# Shaping an antibody against a VOC domain-containing protein

The target is a VOC domain-containing protein from the Terrabacteria group: MSVMTVPAINSVAWFEFGTNQPEKVKEFYGELFDWKYVLNTNTPGVTYHSVMTPGAQQPAGGVWDSEGGFPDYAVFYVVVQDVAATVARAERLGAEVLMAPVSDSAGFTFARLRDTAGNHFGVFSAPAR

The starting antibody Fv, with VH and VL each numbered sequentially: VH: QVQLVQSGAEVKKPGASVKVSCKASGYTFTDYIINWVRQAPGQGLEWMGWINIDSGKTDYAQKVQGRVTMTADTSTSTAYMDLRSLRSDDTAVYYCARTDLESLSMEMDVWGQGTTVTVSS VL: DIVMTQTPLSLSVTPGQPASISCKSSQSLQFPPPHSLVYWYLQKPGQPPQLLIYEVTNRFSGVPDRFSGSGSGTDFTLKISRVEAEDVGIYYCMQLHGVRYTFGQGTKVEIK

This is the structural model for those sequences.
Amino acid sequence: MSVMTVPAINSVAWFEFGTNQPEKVKEFYGELFDWKYVLNTNTPGVTYHSVMTPGAQQPAGGVWDSEGGFPDYAVFYVVVQDVAATVARAERLGAEVLMAPVSDSAGFTFARLRDTAGNHFGVFSAPAR
Amino acid sequence: QVQLVQSGAEVKKPGASVKVSCKASGYTFTDYIINWVRQAPGQGLEWMGWINIDSGKTDYAQKVQGRVTMTADTSTSTAYMDLRSLRSDDTAVYYCARTDLESLSMEMDVWGQGTTVTVSS
Amino acid sequence: DIVMTQTPLSLSVTPGQPASISCKSSQSLQFPPPHSLVYWYLQKPGQPPQLLIYEVTNRFSGVPDRFSGSGSGTDFTLKISRVEAEDVGIYYCMQLHGVRYTFGQGTKVEIK
Repeated sequence: MSVMTVPAINSVAWFEFGTNQPEKVKEFYGELFDWKYVLNTNTPGVTYHSVMTPGAQQPAGGVWDSEGGFPDYAVFYVVVQDVAATVARAERLGAEVLMAPVSDSAGFTFARLRDTAGNHFGVFSAPAR
Repeated sequence: QVQLVQSGAEVKKPGASVKVSCKASGYTFTDYIINWVRQAPGQGLEWMGWINIDSGKTDYAQKVQGRVTMTADTSTSTAYMDLRSLRSDDTAVYYCARTDLESLSMEMDVWGQGTTVTVSS
Repeated sequence: DIVMTQTPLSLSVTPGQPASISCKSSQSLQFPPPHSLVYWYLQKPGQPPQLLIYEVTNRFSGVPDRFSGSGSGTDFTLKISRVEAEDVGIYYCMQLHGVRYTFGQGTKVEIK
């Protein structure tokens, strides 16, 4: 039985591409690393593919088709206990908040930041169990 | 110094077309998306679509898909919205608004003054 | 299609009293897709809309701290801790979902 395993707190737990050329991205990494892609149907009106890396039992990341309406990016996400607290600490360390903490209906919370060197990354928390 | 200046009011008959212009100044035009938003008299705001100035790509709201064309001329820093097959319920104030492509927040931060389009027989 | 539902559609507020506007989205962001953000705009009489709040909670430059945004999932709120005469106008929530924007119907705020 496949059970979603929550990675260790403060570990990298997801990656994401946002791109206006999703077919090129999928082809490149598919050819290079043998990644496979599964269309995500959870969010109507958004074209998003989950990334299955070799041997994985669950998706490791995603590819979002931005359709030219959003800047291209490739980011990692760190899973944390408390997104709001992490964002507050990151700001005190000199980070810039790019997307404030936002929760979905399933109880995941996530945010986007720019670190002190200017790199874009994300954090998220899983729903309380 | 950043501003969007729109063309003047238009009066049209049903079945005609209208083309509204939005001239940008005080910033790098190709770094932005231009949105078009309309507001019928006594009604709320309705997003119509956007054009990515650099690539020329567009995305239109479902309600106006097939009747609207958004274009831009980078040599004059001007965006255009062409609405065809006009009906009386297209009577509205039409706004342009920019979105910074280098900002991940994607807000519409600067708006034009609006262009009144009246469709009447 | 996304629908943003605002309540109430109209408020009459005594100066210095708080106001609260609710916005409910028919569609919320599901992890993993990241882009379903909420914004608040004020349209004063005779003016184009102006940005108040971006990304649910962030005040835009120059916006007084009596304005605050909150919310998660499908439910979002704009609060004005003490309404002033200059706050009169129509307040709109707006959602970015994917690359498309959708406005709520608006909430007219008046001073009584």

All structures and binding effects here are model predictions, not experimental measurements.

## The light-chain loops and CDR-H2

Problem: Would one expect a mutant carrying VL p.Pro32Phe and p.Val99Asn to bind less well than the starting parent sequence?

Solution: Yes, far weaker binding is predicted. In the parent, VL Pro32 rests against target Trp14 and Tyr48, and VL Val99 against target Trp64, Ser66 and Gly69. The mutant cannot be placed reliably. Added bulk in CDR-L1 or a polar amide beside target Trp64 could be responsible, and neither mutation is kept.

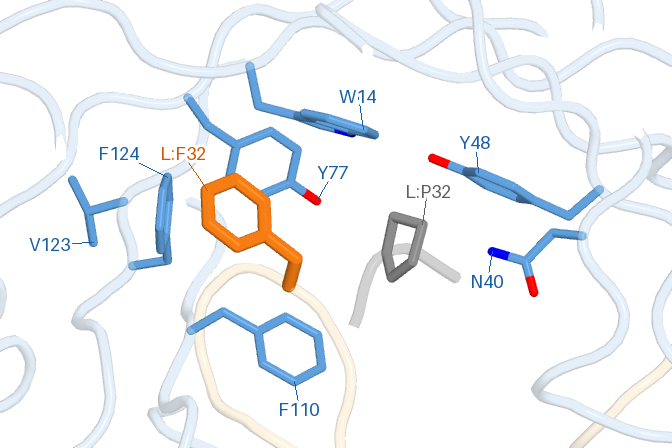
VL p.Pro32Phe overlaid on the parent pose, with the old side chain gray, the new one orange, and target residues including Trp14 and Tyr48 blue. These views use one predicted model apiece and draw its polar contacts as dashes; the text follows the consensus of the predictions, so the two can differ.

Problem: Do VH p.Asn52Ser and p.Lys57Leu leave binding unchanged?

Solution: No, predicted binding falls sharply, and the parent stays. VH Asn52 hydrogen-bonds to the backbone of target Gly68, while VH Lys57 only grazes target Asn20, Glu67 and Gly68. Serine may be too short to keep that bond, but paired mutations and an uncertain structure leave the cause open.

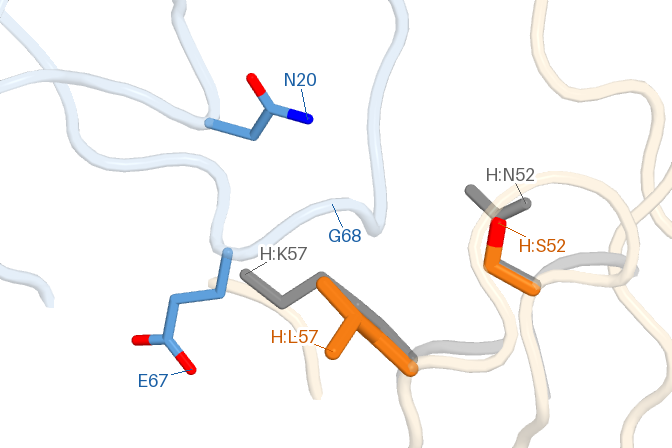
VH p.Asn52Ser and p.Lys57Leu overlaid on the parent pose near target Asn20, Glu67 and Gly68.

## Around target Phe70

Problem: What happens to binding when the antibody carries VH p.Leu101Met?

Solution: Binding is predicted to improve. Leucine at this CDR-H3 position hardly reaches target Pro71, whereas methionine lies against both Phe70 and Pro71. Its longer, unbranched side chain probably follows these nonpolar rings more easily. This mutant becomes the parent sequence.

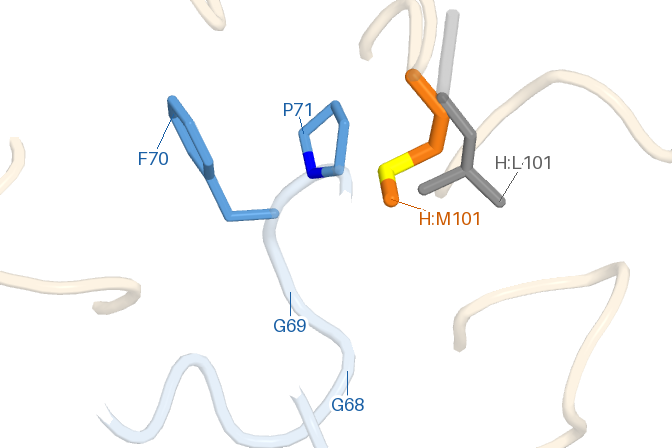
VH p.Leu101Met beside target Phe70 and Pro71.

Problem: A quick check on VL p.Val99Leu: gain, loss, or wash?

Solution: A predicted loss, so valine stays in CDR-L3. Leucine still meets target Trp64 but trades Ser66 and Gly69 for Phe70. VL His35 picks up target Val46 while losing its hydrogen bonds to Tyr73 and Arg112, and VL Leu37 parts from target Met99. The larger side chain seems to shift how the light chain sits.

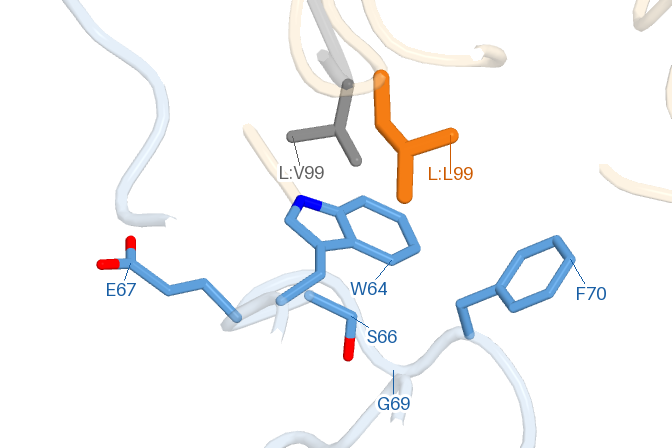
VL p.Val99Leu among target Trp64, Ser66, Gly69 and Phe70.

## Across the light-chain face

Problem: Is VL p.Glu55Met positive, negative, or null for affinity?

Solution: Null, by prediction, and the parent is retained. This CDR-L2 glutamate contacts target Met99 and hydrogen-bonds to the Ala100 backbone. Methionine gives up the bond and meets target Leu98 and Met99, while VH Leu104 loses its own contact with Leu98. The gains and losses plausibly cancel.

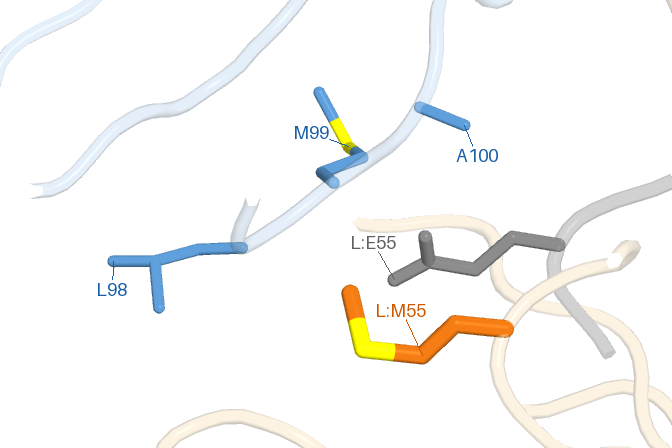
VL p.Glu55Met beside target Leu98, Met99 and Ala100.

Problem: Would predicted binding be weaker with VL p.Gln27Val and p.Gln30Val?

Solution: No, comparable binding is expected, and neither is adopted. In CDR-L1, Gln27 leans on target Pro44, but its replacement finds no lasting partner. VL Gln30 skims target Asn42, Thr43, Asp104 and Ser105, and valine skims only Asp104. Both glutamines appear peripheral.

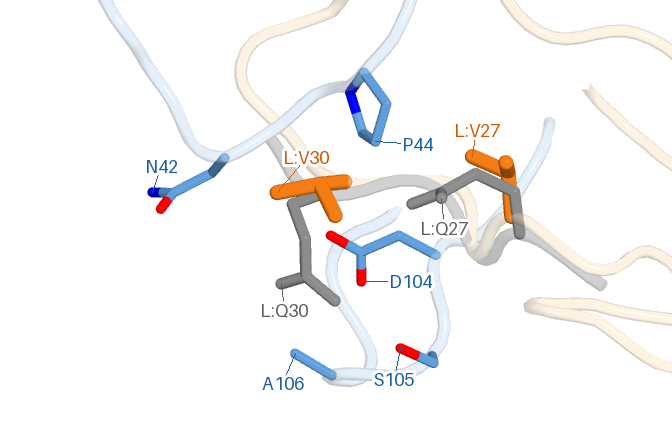
VL p.Gln27Val and p.Gln30Val near target Asn42, Pro44 and Asp104.

Problem: Does VL p.Gly98Glu leave binding unchanged?

Solution: No, modelled binding drops steeply, so glycine stays. This CDR-L3 residue sits just within reach of target Val46 and Trp64, and the mutant has no dependable placement. A charged side chain may not fit that nonpolar spot, or the loop may need glycine's backbone freedom.

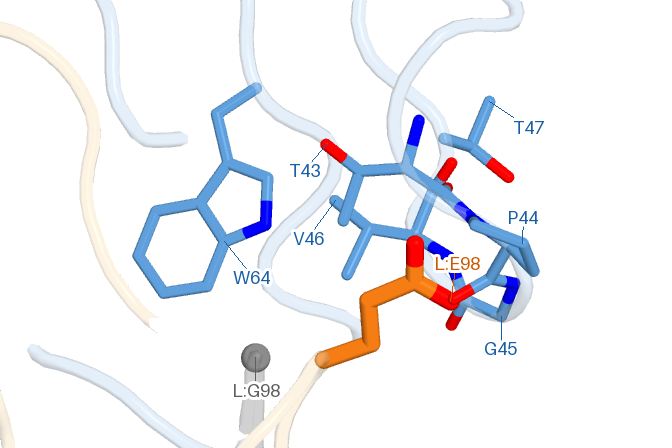
VL p.Gly98Glu overlaid on the parent pose near target Val46 and Trp64.

Problem: What happens to binding with VL p.Phe31Leu?

Solution: Predicted binding deteriorates greatly, and the mutation is dropped. Phe31 in CDR-L1 nestles among target Trp14, Phe108 and Phe110, with a backbone hydrogen bond to Asp104. The mutant's position is uncertain. Leucine is also hydrophobic, which suggests that this aromatic cluster needs the size and flat face of a ring.

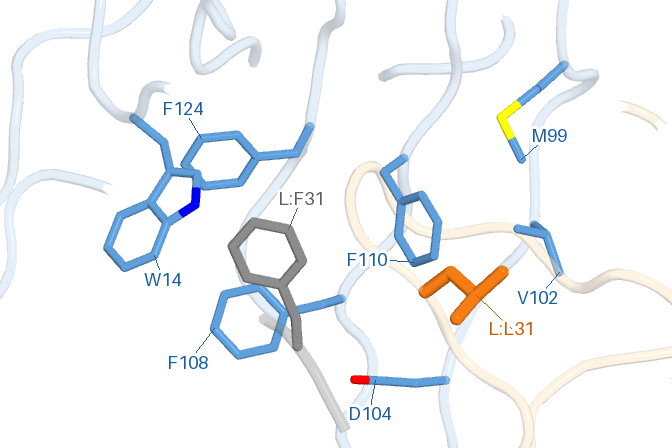
VL p.Phe31Leu overlaid on the parent pose among target Trp14, Phe108 and Phe110.

## CDR-H3 and its light-chain partners

Problem: VH p.Met101Ile together with VL p.Pro32Asn: gain, loss, or wash?

Solution: A large predicted loss, leaving the parent in place. VH Met101 normally covers target Phe70 and Pro71, and VL Pro32 meets target Tyr48. No trustworthy complex emerges for the mutant. Branched isoleucine may lack methionine's reach, or asparagine may loosen a loop that proline braces.

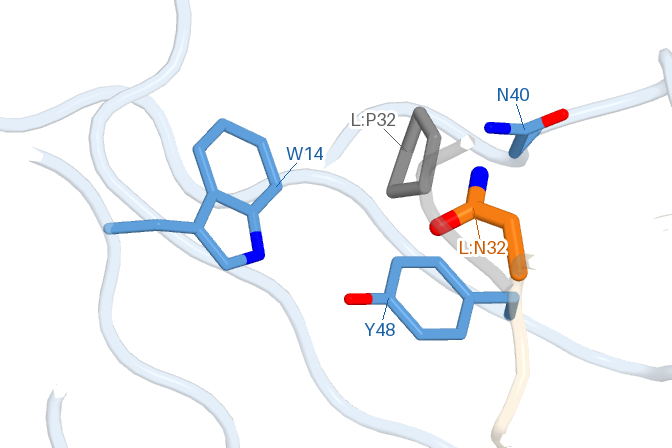
VL p.Pro32Asn overlaid on the parent pose near target Trp14, Asn40 and Tyr48.

Problem: How does VH p.Met106Gln with VL p.Val99His rate for affinity: positive, negative, or null?

Solution: Strongly negative in the model, so both are discarded. In the parent, VH Met106 touches target Phe70, and VL Val99 touches target Trp64, Ser66 and Gly69. The mutant's contacts cannot be assigned with confidence. Both mutations add polarity beside aromatic rings, and either could be costly.

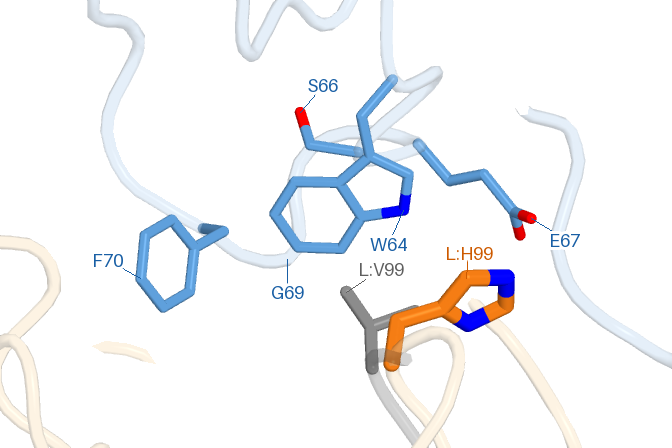
VL p.Val99His overlaid on the parent pose near target Trp64, Ser66 and Gly69.

Problem: Would one expect VH p.Leu104Ile to weaken binding?

Solution: No, similar binding is expected, and leucine remains. Isoleucine keeps target Leu98 and His120 but lets go of Phe70 and Pro71, while VL Phe31 gains target Tyr77. This CDR-H3 position apparently accepts either hydrophobic shape.

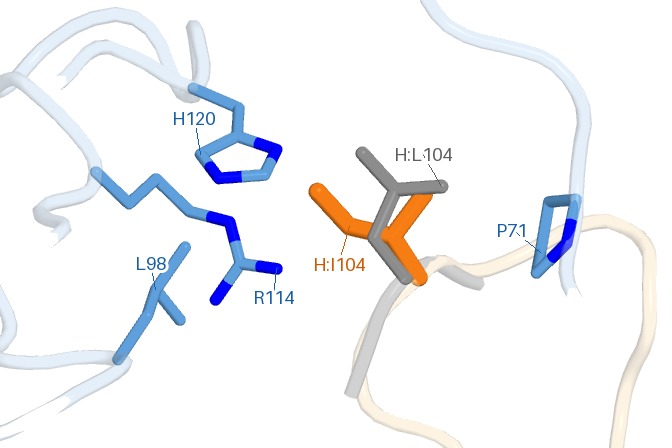
VH p.Leu104Ile near target Pro71, Leu98 and His120, with the parent overlaid on the mutant pose.

## CDR-L2 and CDR-L1

Problem: Does VL p.Val56Ile leave binding unchanged?

Solution: Yes, predicted binding is about the same, and the parent stands. Valine in CDR-L2 only brushes target Val102, while the larger isoleucine settles against it. That added nonpolar contact may be too small to matter.

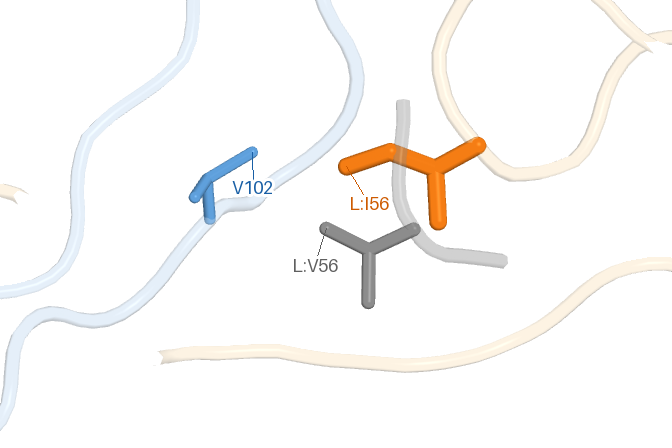
VL p.Val56Ile beside target Val102.

Problem: What happens to binding when the antibody carries VL p.Pro33Val?

Solution: Modelled binding improves, making this the new parent sequence. The direct contacts do not explain why: proline sits against target Tyr48, whereas valine merely grazes Thr43. However, neighboring VL Pro34 now reaches target Trp64, so removing a rigid proline may let CDR-L1 settle differently.

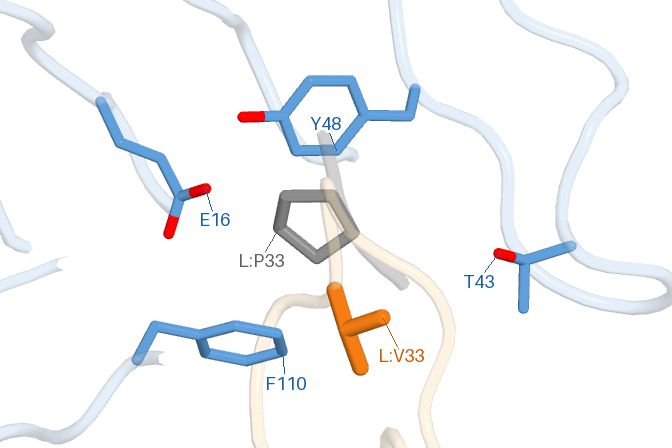
VL p.Pro33Val near target Thr43 and Tyr48.

Problem: A quick check on VL p.His35Phe: gain, loss, or wash?

Solution: A predicted wash, so histidine stays. In this parent it contacts target Trp64 and Phe70, and phenylalanine adds Tyr73, Arg112 and His120. Wider contact brings no clear benefit, perhaps because a nonpolar ring cannot hydrogen-bond with these polar neighbors.

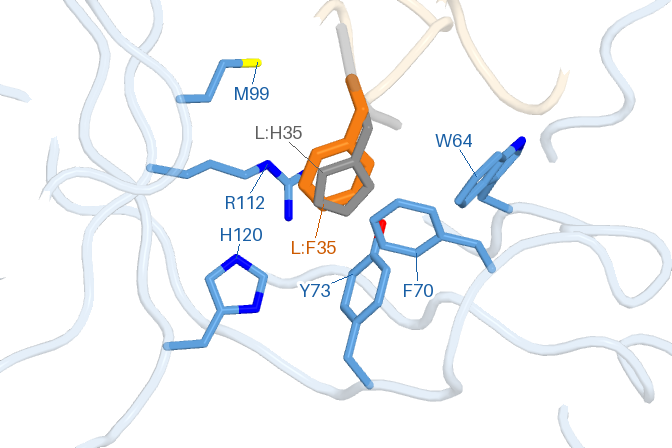
VL p.His35Phe among target Trp64, Phe70, Tyr73, Arg112 and His120.

Problem: Is VL p.Val33Phe with p.Pro34Val positive, negative, or null for affinity?

Solution: Positive, by prediction, and both are kept. Where valine scarcely met target Thr43, VL Phe33 spreads across target Thr43, Val46, Tyr48 and Trp64. VL position 34 exchanges target Trp64 and a backbone hydrogen bond to Arg112 for contact with Phe110. VL Leu29 also gains a main-chain hydrogen bond with the backbone of target Ser105. Aromatic packing and a reshaped loop may both help, but neither mutation can be credited alone.

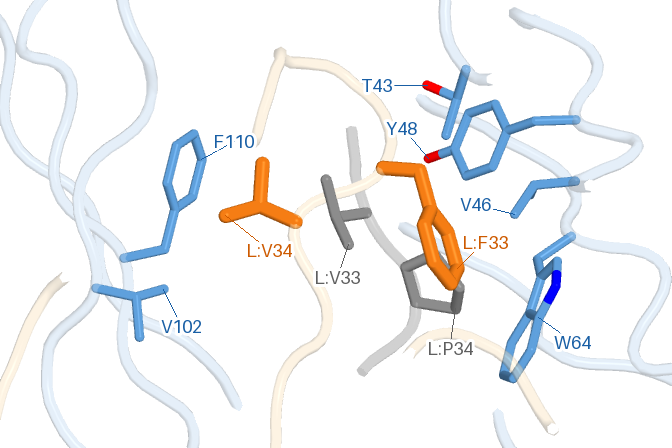
VL p.Val33Phe and p.Pro34Val near target Tyr48, Trp64 and Phe110, with the parent overlaid on the mutant pose.

## The whole interface

The best design overall is: VH: QVQLVQSGAEVKKPGASVKVSCKASGYTFTDYIINWVRQAPGQGLEWMGWINIDSGKTDYAQKVQGRVTMTADTSTSTAYMDLRSLRSDDTAVYYCARTDMESLSMEMDVWGQGTTVTVSS VL: DIVMTQTPLSLSVTPGQPASISCKSSQSLQFPFVHSLVYWYLQKPGQPPQLLIYEVTNRFSGVPDRFSGSGSGTDFTLKISRVEAEDVGIYYCMQLHGVRYTFGQGTKVEIK

Relative to the start, it carries VH p.Leu101Met, VL p.Pro33Phe and VL p.Pro34Val. Its predicted binding is far better, though confidence in the modelled interface is moderate.

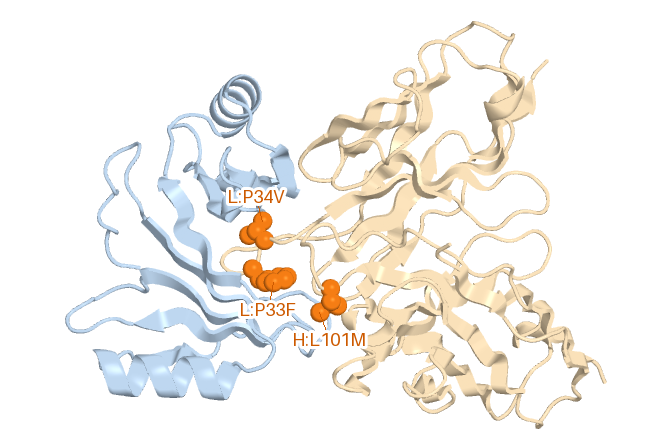
The final complex, with the target pale blue, the antibody pale orange, and side chains that differ from the start as orange spheres.

The predictions favor well-fitted hydrophobic side chains over the target's aromatic patches. In VL, that means an aromatic ring at 31 against target Trp14 and Phe110, Phe33 paired with Val34 across target Tyr48, Trp64 and Phe110, and compact Val99 beside target Trp64. In VH, flexible Met101 suits target Phe70 and Pro71, while position 104 takes leucine or isoleucine.

They also favor keeping VH Asn52 for its hydrogen bond to target Gly68, along with nonpolar VH Met106 and VL Pro32, although these are only ever changed in double mutants. The substitutions tried at VL 27, 30, 35, 55 and 56 make little predicted difference. The changes to avoid are a smaller aliphatic residue at VL 31, glutamate in place of VL Gly98, and extra bulk, or possibly polarity, at VL 99.